# Editing a minibinder against a Taylorella equigenitalis TPM domain protein

The target was a TPM domain-containing protein from Taylorella equigenitalis. Its site comprised a helical face, a β-strand, part of a second helix and neighbouring loops.

Target sequence: MAGDKFINALGVTQLSGIYIKRRYFKDSDIAELEALVKNSETKHKAELVVAIETYPPSGETTSHERALEIFGRLRVWDTPKNSGVLLYINLSVRSIEIIADRGISVPNNLWQSVCAGVSSHFAQKQYLVGLKKGIEEITDYLSEYHQEDVENPEINRFPDKPHIL

Starting 72-residue minibinder: MSAAERAELFAVRMRDAFLAEGDDAKGHEYAELFLELVAAGLSEAEARRRWARNYEEYLRRQGVQVISSRPN

Structure prediction before any mutation:
């Protein structure tokens, strides 16, 4: 990718993420995303965590590596049935990562389809539209594959509001 | 905050996250690995990269699905 060869891309990439966040993720947009995540949790028993990062703290950290860090640091793994799902967005490079814990039985190819769809919208600068569709698709799959009630009620440990990093 | 101080905070948070999962041996192992890499002179970014590789390998062996918009 051309941006990867640009030495000053660290500054330009960070500015790109800041621009996208300021232009396309106003407080009302974040409230809409929060409402979607809250609504999603009424339809399944998984824990969906949406993390939107303007840019990672180190320009050398790839989005893949960062998603793993976020999965660990936000304790997405820490659910009673290993049913956490992370949707991680890195605005600076417009990347999408999904990590679904071991209790989630949604097939891998469906996750790949979600990522591809969101990425396609991001390529057209349709950030909110793409993210909303992605959350809705994730919700549909979680409703289909993971809606089991547990004998001990699940405790929602995650805030409904997306994590803006 | 210095790079060393940031590395320490990262390692502590990772250890605590694994301890809460009930995998105390892995929590300590991954936290110690990160600190060892920084102490050995790796940059914070290189230490994070190697830590992430080990963590991903662990997660995949446990059955966690890790999906990227890019090939790994």
């Amino acid at each position: 990718m051309a941006g990867d060869k640009f030495i000053n891309a660290l500054g330009v990439t960070q500015l790109s993420g800041i621009y996208i966040k300021r232009r396309y993720f106003k407080d009302s947009d974040i409230a809409e995303l929060e409402a979607l995540v809250k609504n999603s949790e009424t339809k399944h028993k998984a824990e969906l965590v949406v993390a939107i990062e303007t840019y990672p703290p180190s320009g050398e950290t790839t989005s893949h590596e960062r998603a793993l860090e976020i999965f660990g640091r936000l304790r997405v793994w820490d659910t009673p049935k290993n049913s956490g799902v992370l949707l991680y967005i890195n605005l600076s490079v417009r990347s999408i990562e999904i990590i679904a814990d071991r209790g989630i039985s949604v097939p891998n190819n469906l996750w790949q389809s979600v990522c591809a769809g969101v990425s396609s919208h991001f390529a057209q600068k349709q950030y909110l539209v793409g993210l909303k569709k992605g959350i809705e698709e994730i919700t549909d799959y979680l409703s289909e594959y993971h809606q089991e009630d547990v004998e001990n009620p699940e405790i929602n440990r995650f805030p409904d509001k997306p994590h803006i990093l | 905050m210095s790079a060393a101080e940031r590395a320490e905070l990262f390692a502590v948070r990772m250890r605590d996250a694994f301890l809460a999962e009930g995998d105390d041996a892995k929590g300590h192992e991954y936290a110690e690995l990160f600190l060892e890499l920084v102490a050995a002179g790796l940059s914070e970014a290189e230490a994070r990269r190697r830590w992430a590789r080990n963590y991903e390998e662990y997660l995949r062996r446990q059955g966690v699905q890790v999906i990227s918009s890019r090939p790994n």

All structures were computed, and statements about binding rest on the predicted quality of the interface, untested by experiment. Each candidate was made from, and compared with, the best design so far, called the incumbent.

## 1. W51R, I67F, S68H

Binder Trp51 lay against target Glu69. In the binder's strand, Ile67 paired backbones with target Ile98 and packed against Ile98, Trp111 and Gln112, while Ser68 hydrogen-bonded to target Glu97. By the model, the candidate was far less likely to bind. It had no reliable pose; bulkier side chains may have disturbed strand pairing.

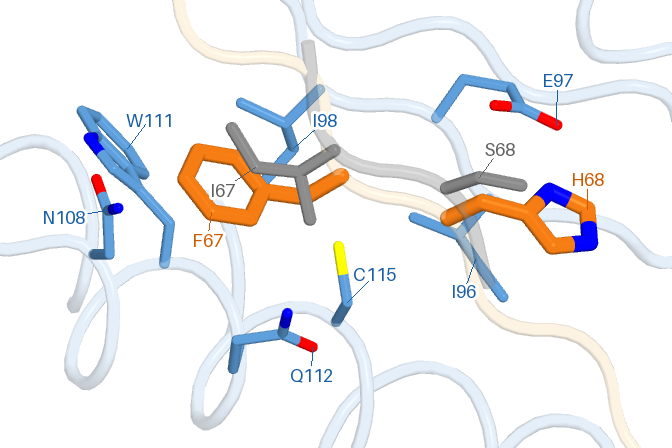
I67F and S68H, with old side chains gray, new ones orange, and target residues including Glu97, Ile98 and Trp111 blue. In every panel, a dashed line is a polar contact in that particular model; the discussion ignores those that don't recur across predictions.

## 2. Q65R, I67G

Binder Gln65 hydrogen-bonded to the target backbone at Ala100, Val106 and Asn108, and Ile67 covered target Ile98 and Trp111. Predicted binding became far less likely, with no dependable placement. Glycine, which removes hydrophobic packing and loosens strands, may have contributed.

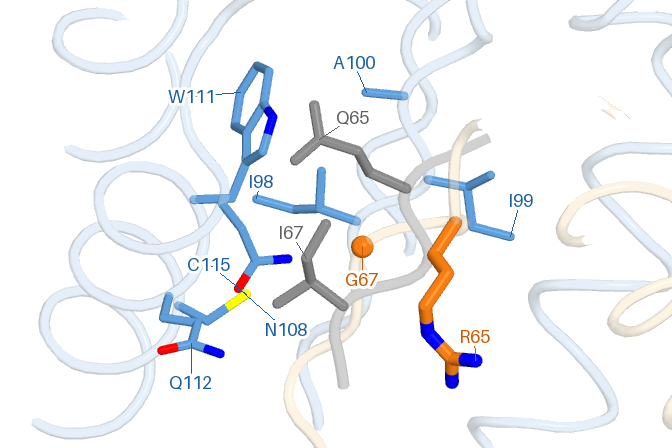
Q65R and I67G, overlaid on the earlier pose, near target Ile98, Ala100 and Trp111.

## 3. R13L, H28N

Binder Arg13, in helix 1, sat near the like charge of target Arg73; His28, in the binder's helix 2, had no stable contact. The model rated this candidate far more likely to bind, and it became the incumbent. Neither new residue engaged the target steadily, but binder Ala17 gained contacts with target Gly72 and Trp77, and binder Gln62 with target Arg102. Reduced repulsion possibly helped in this setting, although neither edit was tested alone.

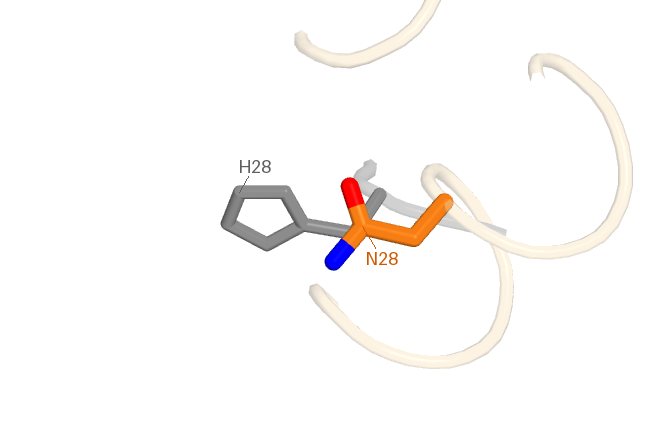
H28N, with no target residue close enough to draw.

## 4. A17G, A20S, R70Y

Binder Ala17 touched target Gly72 and made a backbone hydrogen bond to Trp77. Binder Ala20 grazed that tryptophan, and Arg70 had no steady partner. Binding was far less likely in the model. Binder Tyr70 reached target Ser63, Val93, Ser95 and Ser119, but Gly17 only brushed target Arg73, and binder Phe10 and Val66 lost packing. Glycine may have destabilized helix 1.

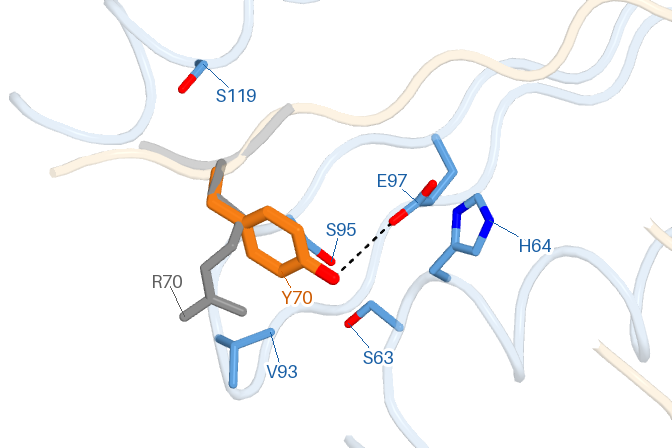
R70Y near target Ser63, Val93, Ser95 and Ser119.

## 5. L19N, R48Y, E56Q

Binder Leu19 rested on target Trp77 and Arg102, Arg48 formed a salt bridge with target Glu69, and Glu56 hydrogen-bonded to target His64. The predicted likelihood of binding fell sharply. No convincing pose emerged, perhaps because hydrophobic packing and a charge pair were removed together.

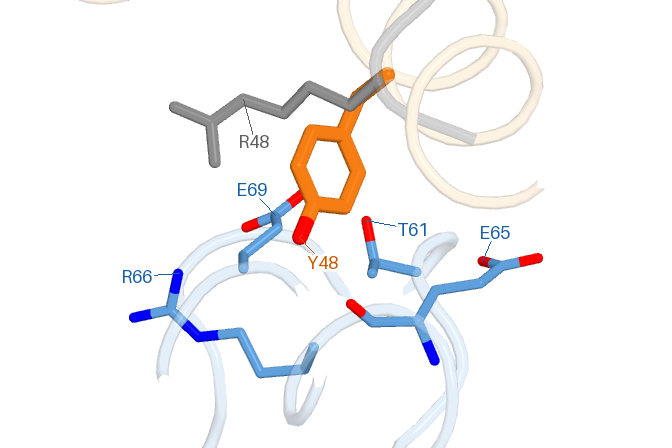
R48Y, overlaid on the earlier pose, near target Arg66 and Glu69.

## 6. A17I, L19E, A20I, V66A

Binder Ala17, Leu19 and Ala20 bordered target Trp77, while Val66 packed against target Leu68 and Ile99. The model judged binding far less likely and could not place the binder reliably. Crowding near the tryptophan or thinner strand packing could have been responsible.

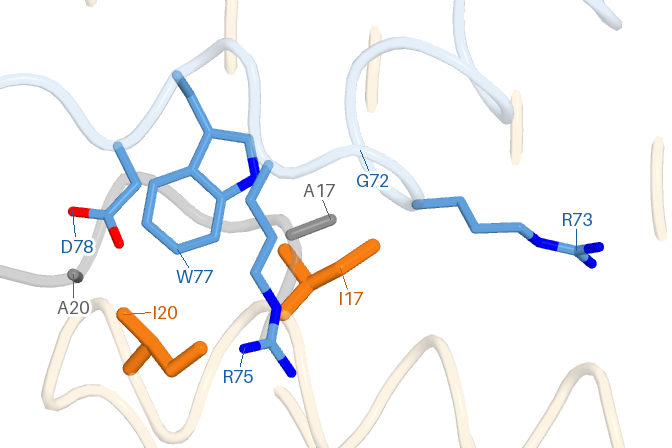
A17I and A20I near target Gly72 and Trp77.

## 7. F10K, Q65L

Binder Phe10 leaned on target Glu69, and Gln65 bonded to the target backbone. This pair left the design far less likely to bind, by the model, and without a settled pose. Leucine's inability to form side-chain hydrogen bonds was a plausible cause.

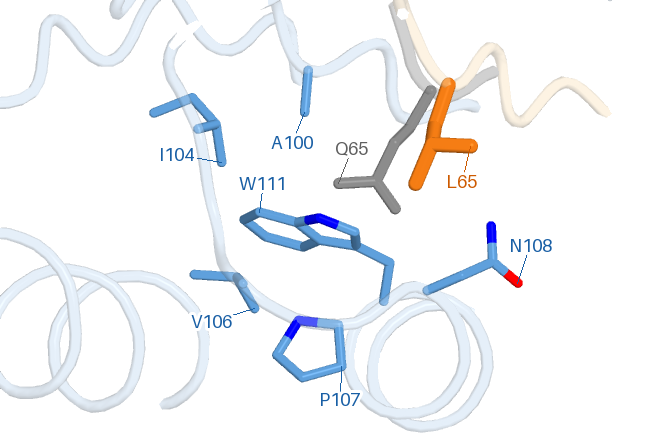
Q65L, overlaid on the earlier pose, near target Val106 and Asn108.

## 8. L59I, I67Y, S69W

Binder Leu59 contacted target Phe71, Ile67 lay on target Ile98 and Trp111, and Ser69 paired backbones with target Ile96. Modelled binding was much less likely. The pose was unresolved; two large aromatics may not have fitted along the target strand.

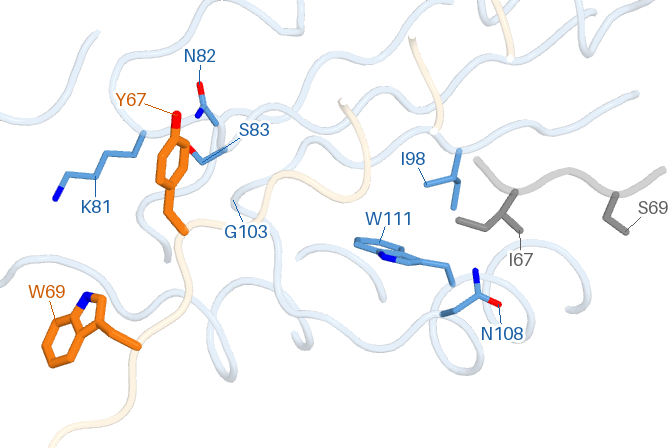
I67Y and S69W, overlaid on the earlier pose, with target Ile98, Asn108 and Trp111.

## 9. E46R, E56F, I67R

Binder Glu46 had no steady partner, Glu56 met target His64 and Leu68, and Ile67 met target Ile98 and Trp111. The candidate was computed to be far less likely to bind. No trustworthy complex formed, possibly reflecting a lost hydrogen bond and a charge on a hydrophobic patch.

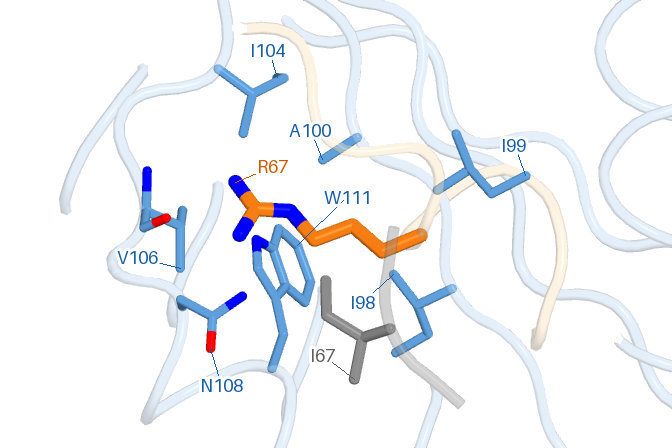
I67R, overlaid on the earlier pose, near target Ile98 and Trp111.

## 10. E21W, V66Y, S69Y, P71Q

Binder Val66 touched target Leu68 and Ile99, Ser69 touched target Ile96 and Cys115, and Pro71 skimmed target Ser119; binder Glu21 lacked lasting contacts. The modelled chance of binding dropped steeply, leaving no clear pose. The tyrosines may have obstructed strand pairing.

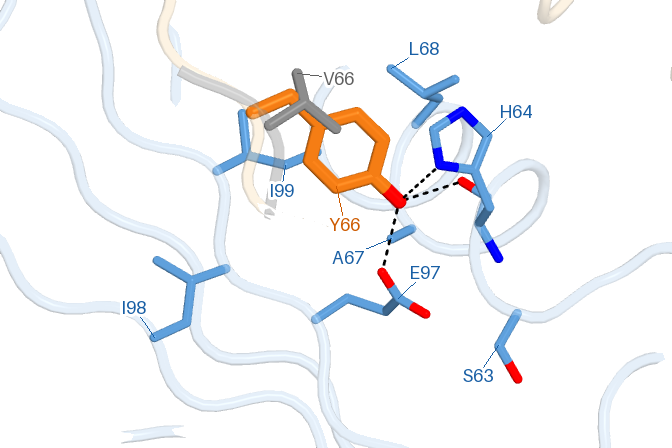
V66Y near target His64, Leu68 and Ile99.

## 11. Y55S, R70V

Binder Tyr55, in helix 3, spanned target Leu68, Phe71 and Gly72, whereas binder Arg70 held no stable contact. Binding was predicted to be far less likely. Placement was uncertain, probably because serine could not cover the nonpolar surface beneath the ring, though the edits were not separated.

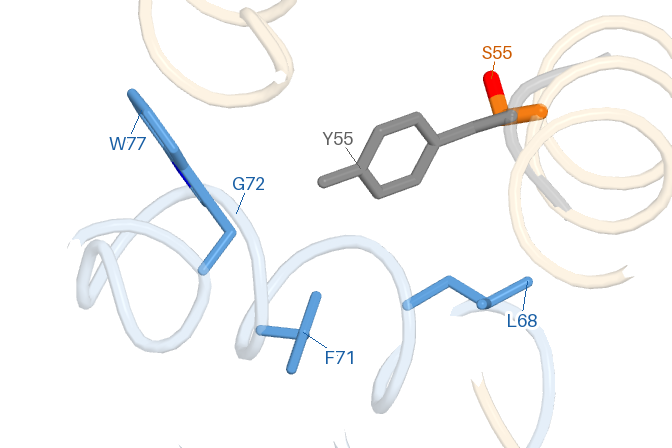
Y55S near target Leu68, Phe71 and Gly72.

## 12. D16G, A17I, R49K

Binder Asp16 grazed target Arg75 and Trp77, Ala17 met target Gly72 and Trp77, and Arg49 lay on target Glu65. By the model, this candidate was less likely to bind. Binder Lys49 nevertheless gained a salt bridge with target Glu65, and Ile17 packed against target Gly72 and Trp77. Losing position 17's backbone hydrogen bond and binder Phe10's packing may have outweighed the gains.

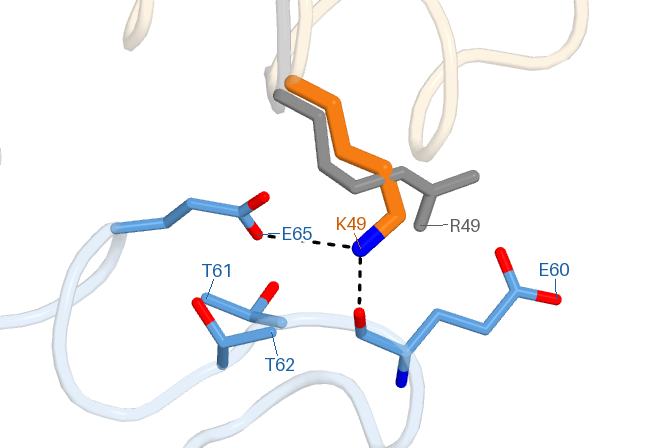
R49K near target Glu60 and Glu65.

## 13. Q65R, V66P, S68F

Binder Gln65, Val66 and Ser68 faced target Ala100, Ile99 and Glu97, respectively. The model found binding far less likely and gave no firm pose. Proline suits β-strands poorly and may have distorted this one.

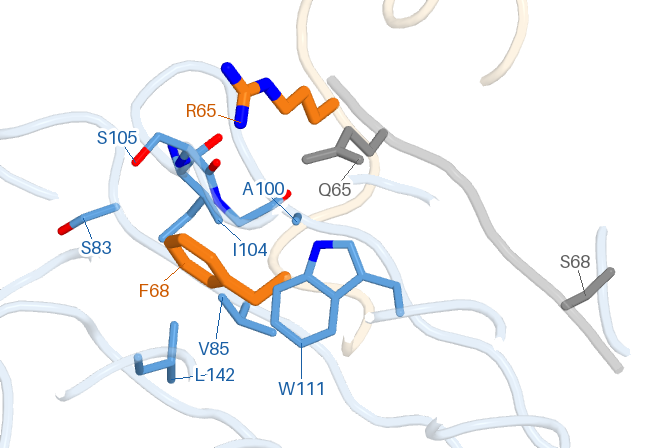
Q65R and S68F, overlaid on the earlier pose, with target Ala100, Val106 and Trp111.

## 14. L19D, E56V, G63Q, Q65Y

Binder Leu19 contacted target Trp77 and Arg102, Gly63 brushed target Asp101, and Glu56 and Gln65 hydrogen-bonded to target His64 and the target backbone, respectively. Predicted binding was much less likely, with no credible placement. The loss of polar anchors offered one explanation.

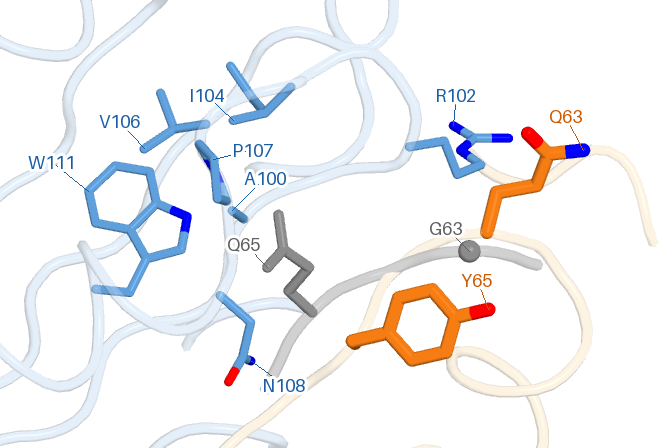
G63Q and Q65Y, overlaid on the earlier pose, near target Arg102, Val106 and Asn108.

## 15. K26E, V38I, L42K, P71K

Binder Lys26, Val38 and Leu42 had no persistent target contacts, and Pro71 only skimmed target Ser119. The candidate was more likely to bind, by the model, and replaced the incumbent. Binder Gln65 gained a hydrogen bond to the backbone of target Ile104, but no edited residue made steady contact, leaving the improvement largely unexplained.

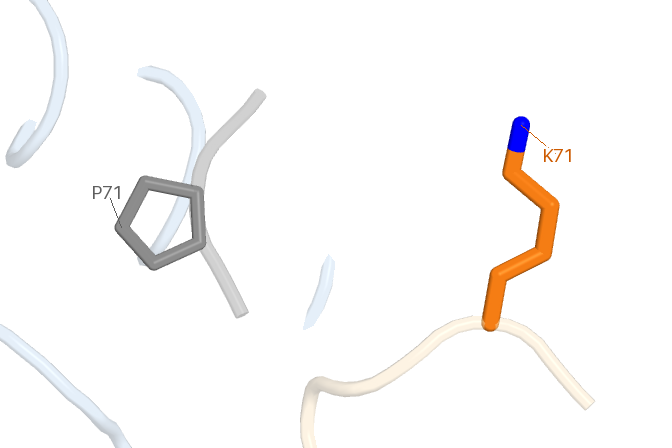
P71K, with the old binder overlaid on the new pose and no target residue close enough to draw.

## 16. F10Y, L13R, E44S

Binder Phe10 rested on target Glu69; binder Leu13 and Glu44 had no regular partners. The predicted likelihood of binding rose, and these edits were carried forward. None of the new residues touched the target steadily. Helix 1 lost contacts while helix 2 gained them: binder Asn28 met target Trp77, Glu32 formed a salt bridge with target Arg75, and Leu35 met target Glu69. This shift may explain why binder Arg13, no longer held near target Arg73, could return.

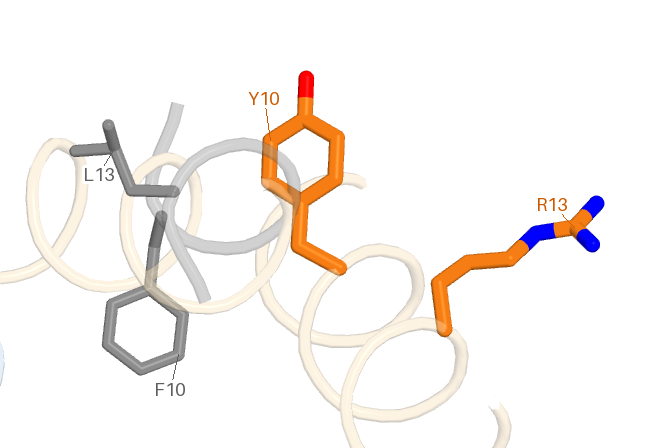
F10Y and L13R, with the old binder overlaid on the new pose and no target residue within drawing range.

## 17. N28L, L35D, Q65R, S69V

Binder Asn28 touched target Trp77, Leu35 touched target Glu69 and Gly72, and binder Gln65 and Ser69 paired with the target strand. Binding became far less likely in the model. The binder adopted a different pose, with Asp35 salt-bridged to target Arg73 and Arg65 against target Ile30 and Ile52, suggesting that the original strand pairing was lost.

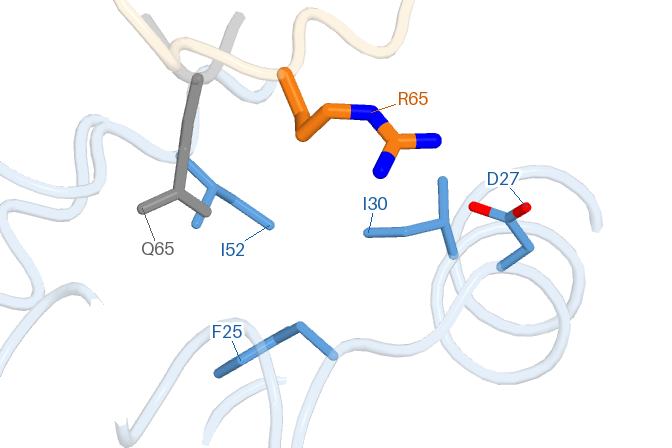
Q65R near target Ile30 and Ile52, with the old binder overlaid on the new pose.

## 18. E32A, Q62K, R70K

Binder Glu32 was salt-bridged to target Arg75, Gln62 hydrogen-bonded to target Arg102, and binder Arg70 had no steady contact. The model rated the candidate far less likely to bind. The salt bridge vanished, binder Lys62 put positive charge beside target Arg102, and binder Tyr55 lost contact with target Gly72. Poorer charge complementarity was the probable cause.

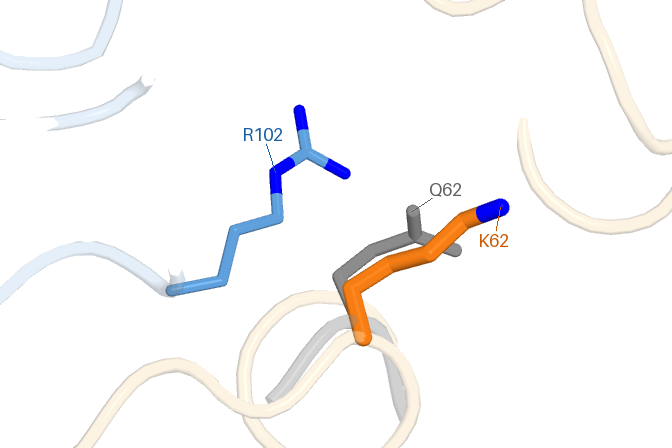
Q62K beside target Arg102.

## 19. R48K, Y55E, I67R

Binder Arg48 paired with target Glu69, Tyr55 covered target Leu68 and Phe71, and Ile67 covered target Ile98 and Trp111. Computed binding was far less likely, and no pose was reliable. Placing charges on both hydrophobic patches probably contributed.

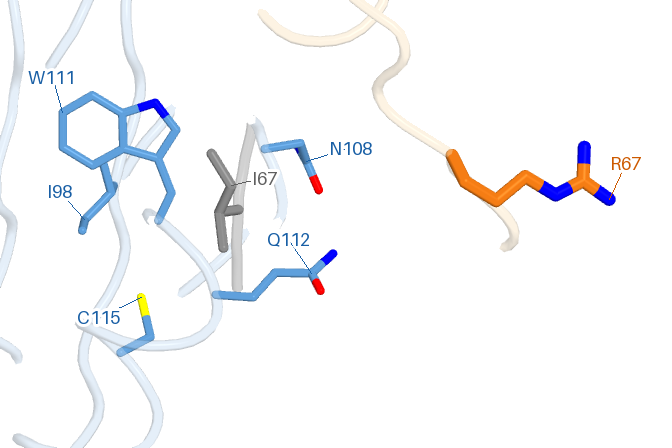
I67R, overlaid on the earlier pose, near target Ile98, Trp111 and Gln112.

## Final design and what the predictions favored

Candidate 16 was the best overall and, by the model, far more likely to bind than the start, with a confidently predicted interface. It carried F10Y, K26E, H28N, V38I, L42K, E44S and P71K; position 13 had reverted to arginine.

Final sequence: MSAAERAELYAVRMRDAFLAEGDDAEGNEYAELFLELIAAGKSSAEARRRWARNYEEYLRRQGVQVISSRKN

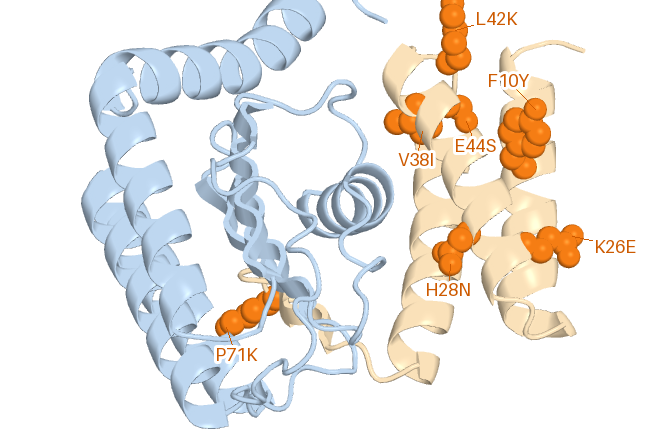
The final complex, with the target pale blue, the binder pale orange and side chains differing from the start as orange spheres.

Because edits came in groups, preferences at single positions remained inferences. The predictions favored a binder strand paired with target Ile96 to Ala100, carrying hydrogen-bonding Gln65, β-branched hydrophobic Val66 and Ile67, and small polar Ser68 and Ser69. In binder helix 3, they favored aromatic Tyr55 and aliphatic Leu59 over target Phe71, positive Arg48 beside target Glu69, and hydrogen-bonding Glu56 and Gln62 facing target His64 and Arg102. Binder helix 2 added Asn28 against target Trp77, acidic Glu32 for target Arg75, and nonpolar packing from Leu35 and Ile38.

Candidates with bulky residues, glycine or proline in the strand, charges on the hydrophobic patches, or lysine beside target Arg102 were disfavored. The predicted gains came from editing peripheral positions while preserving the strand and helix 3 anchors.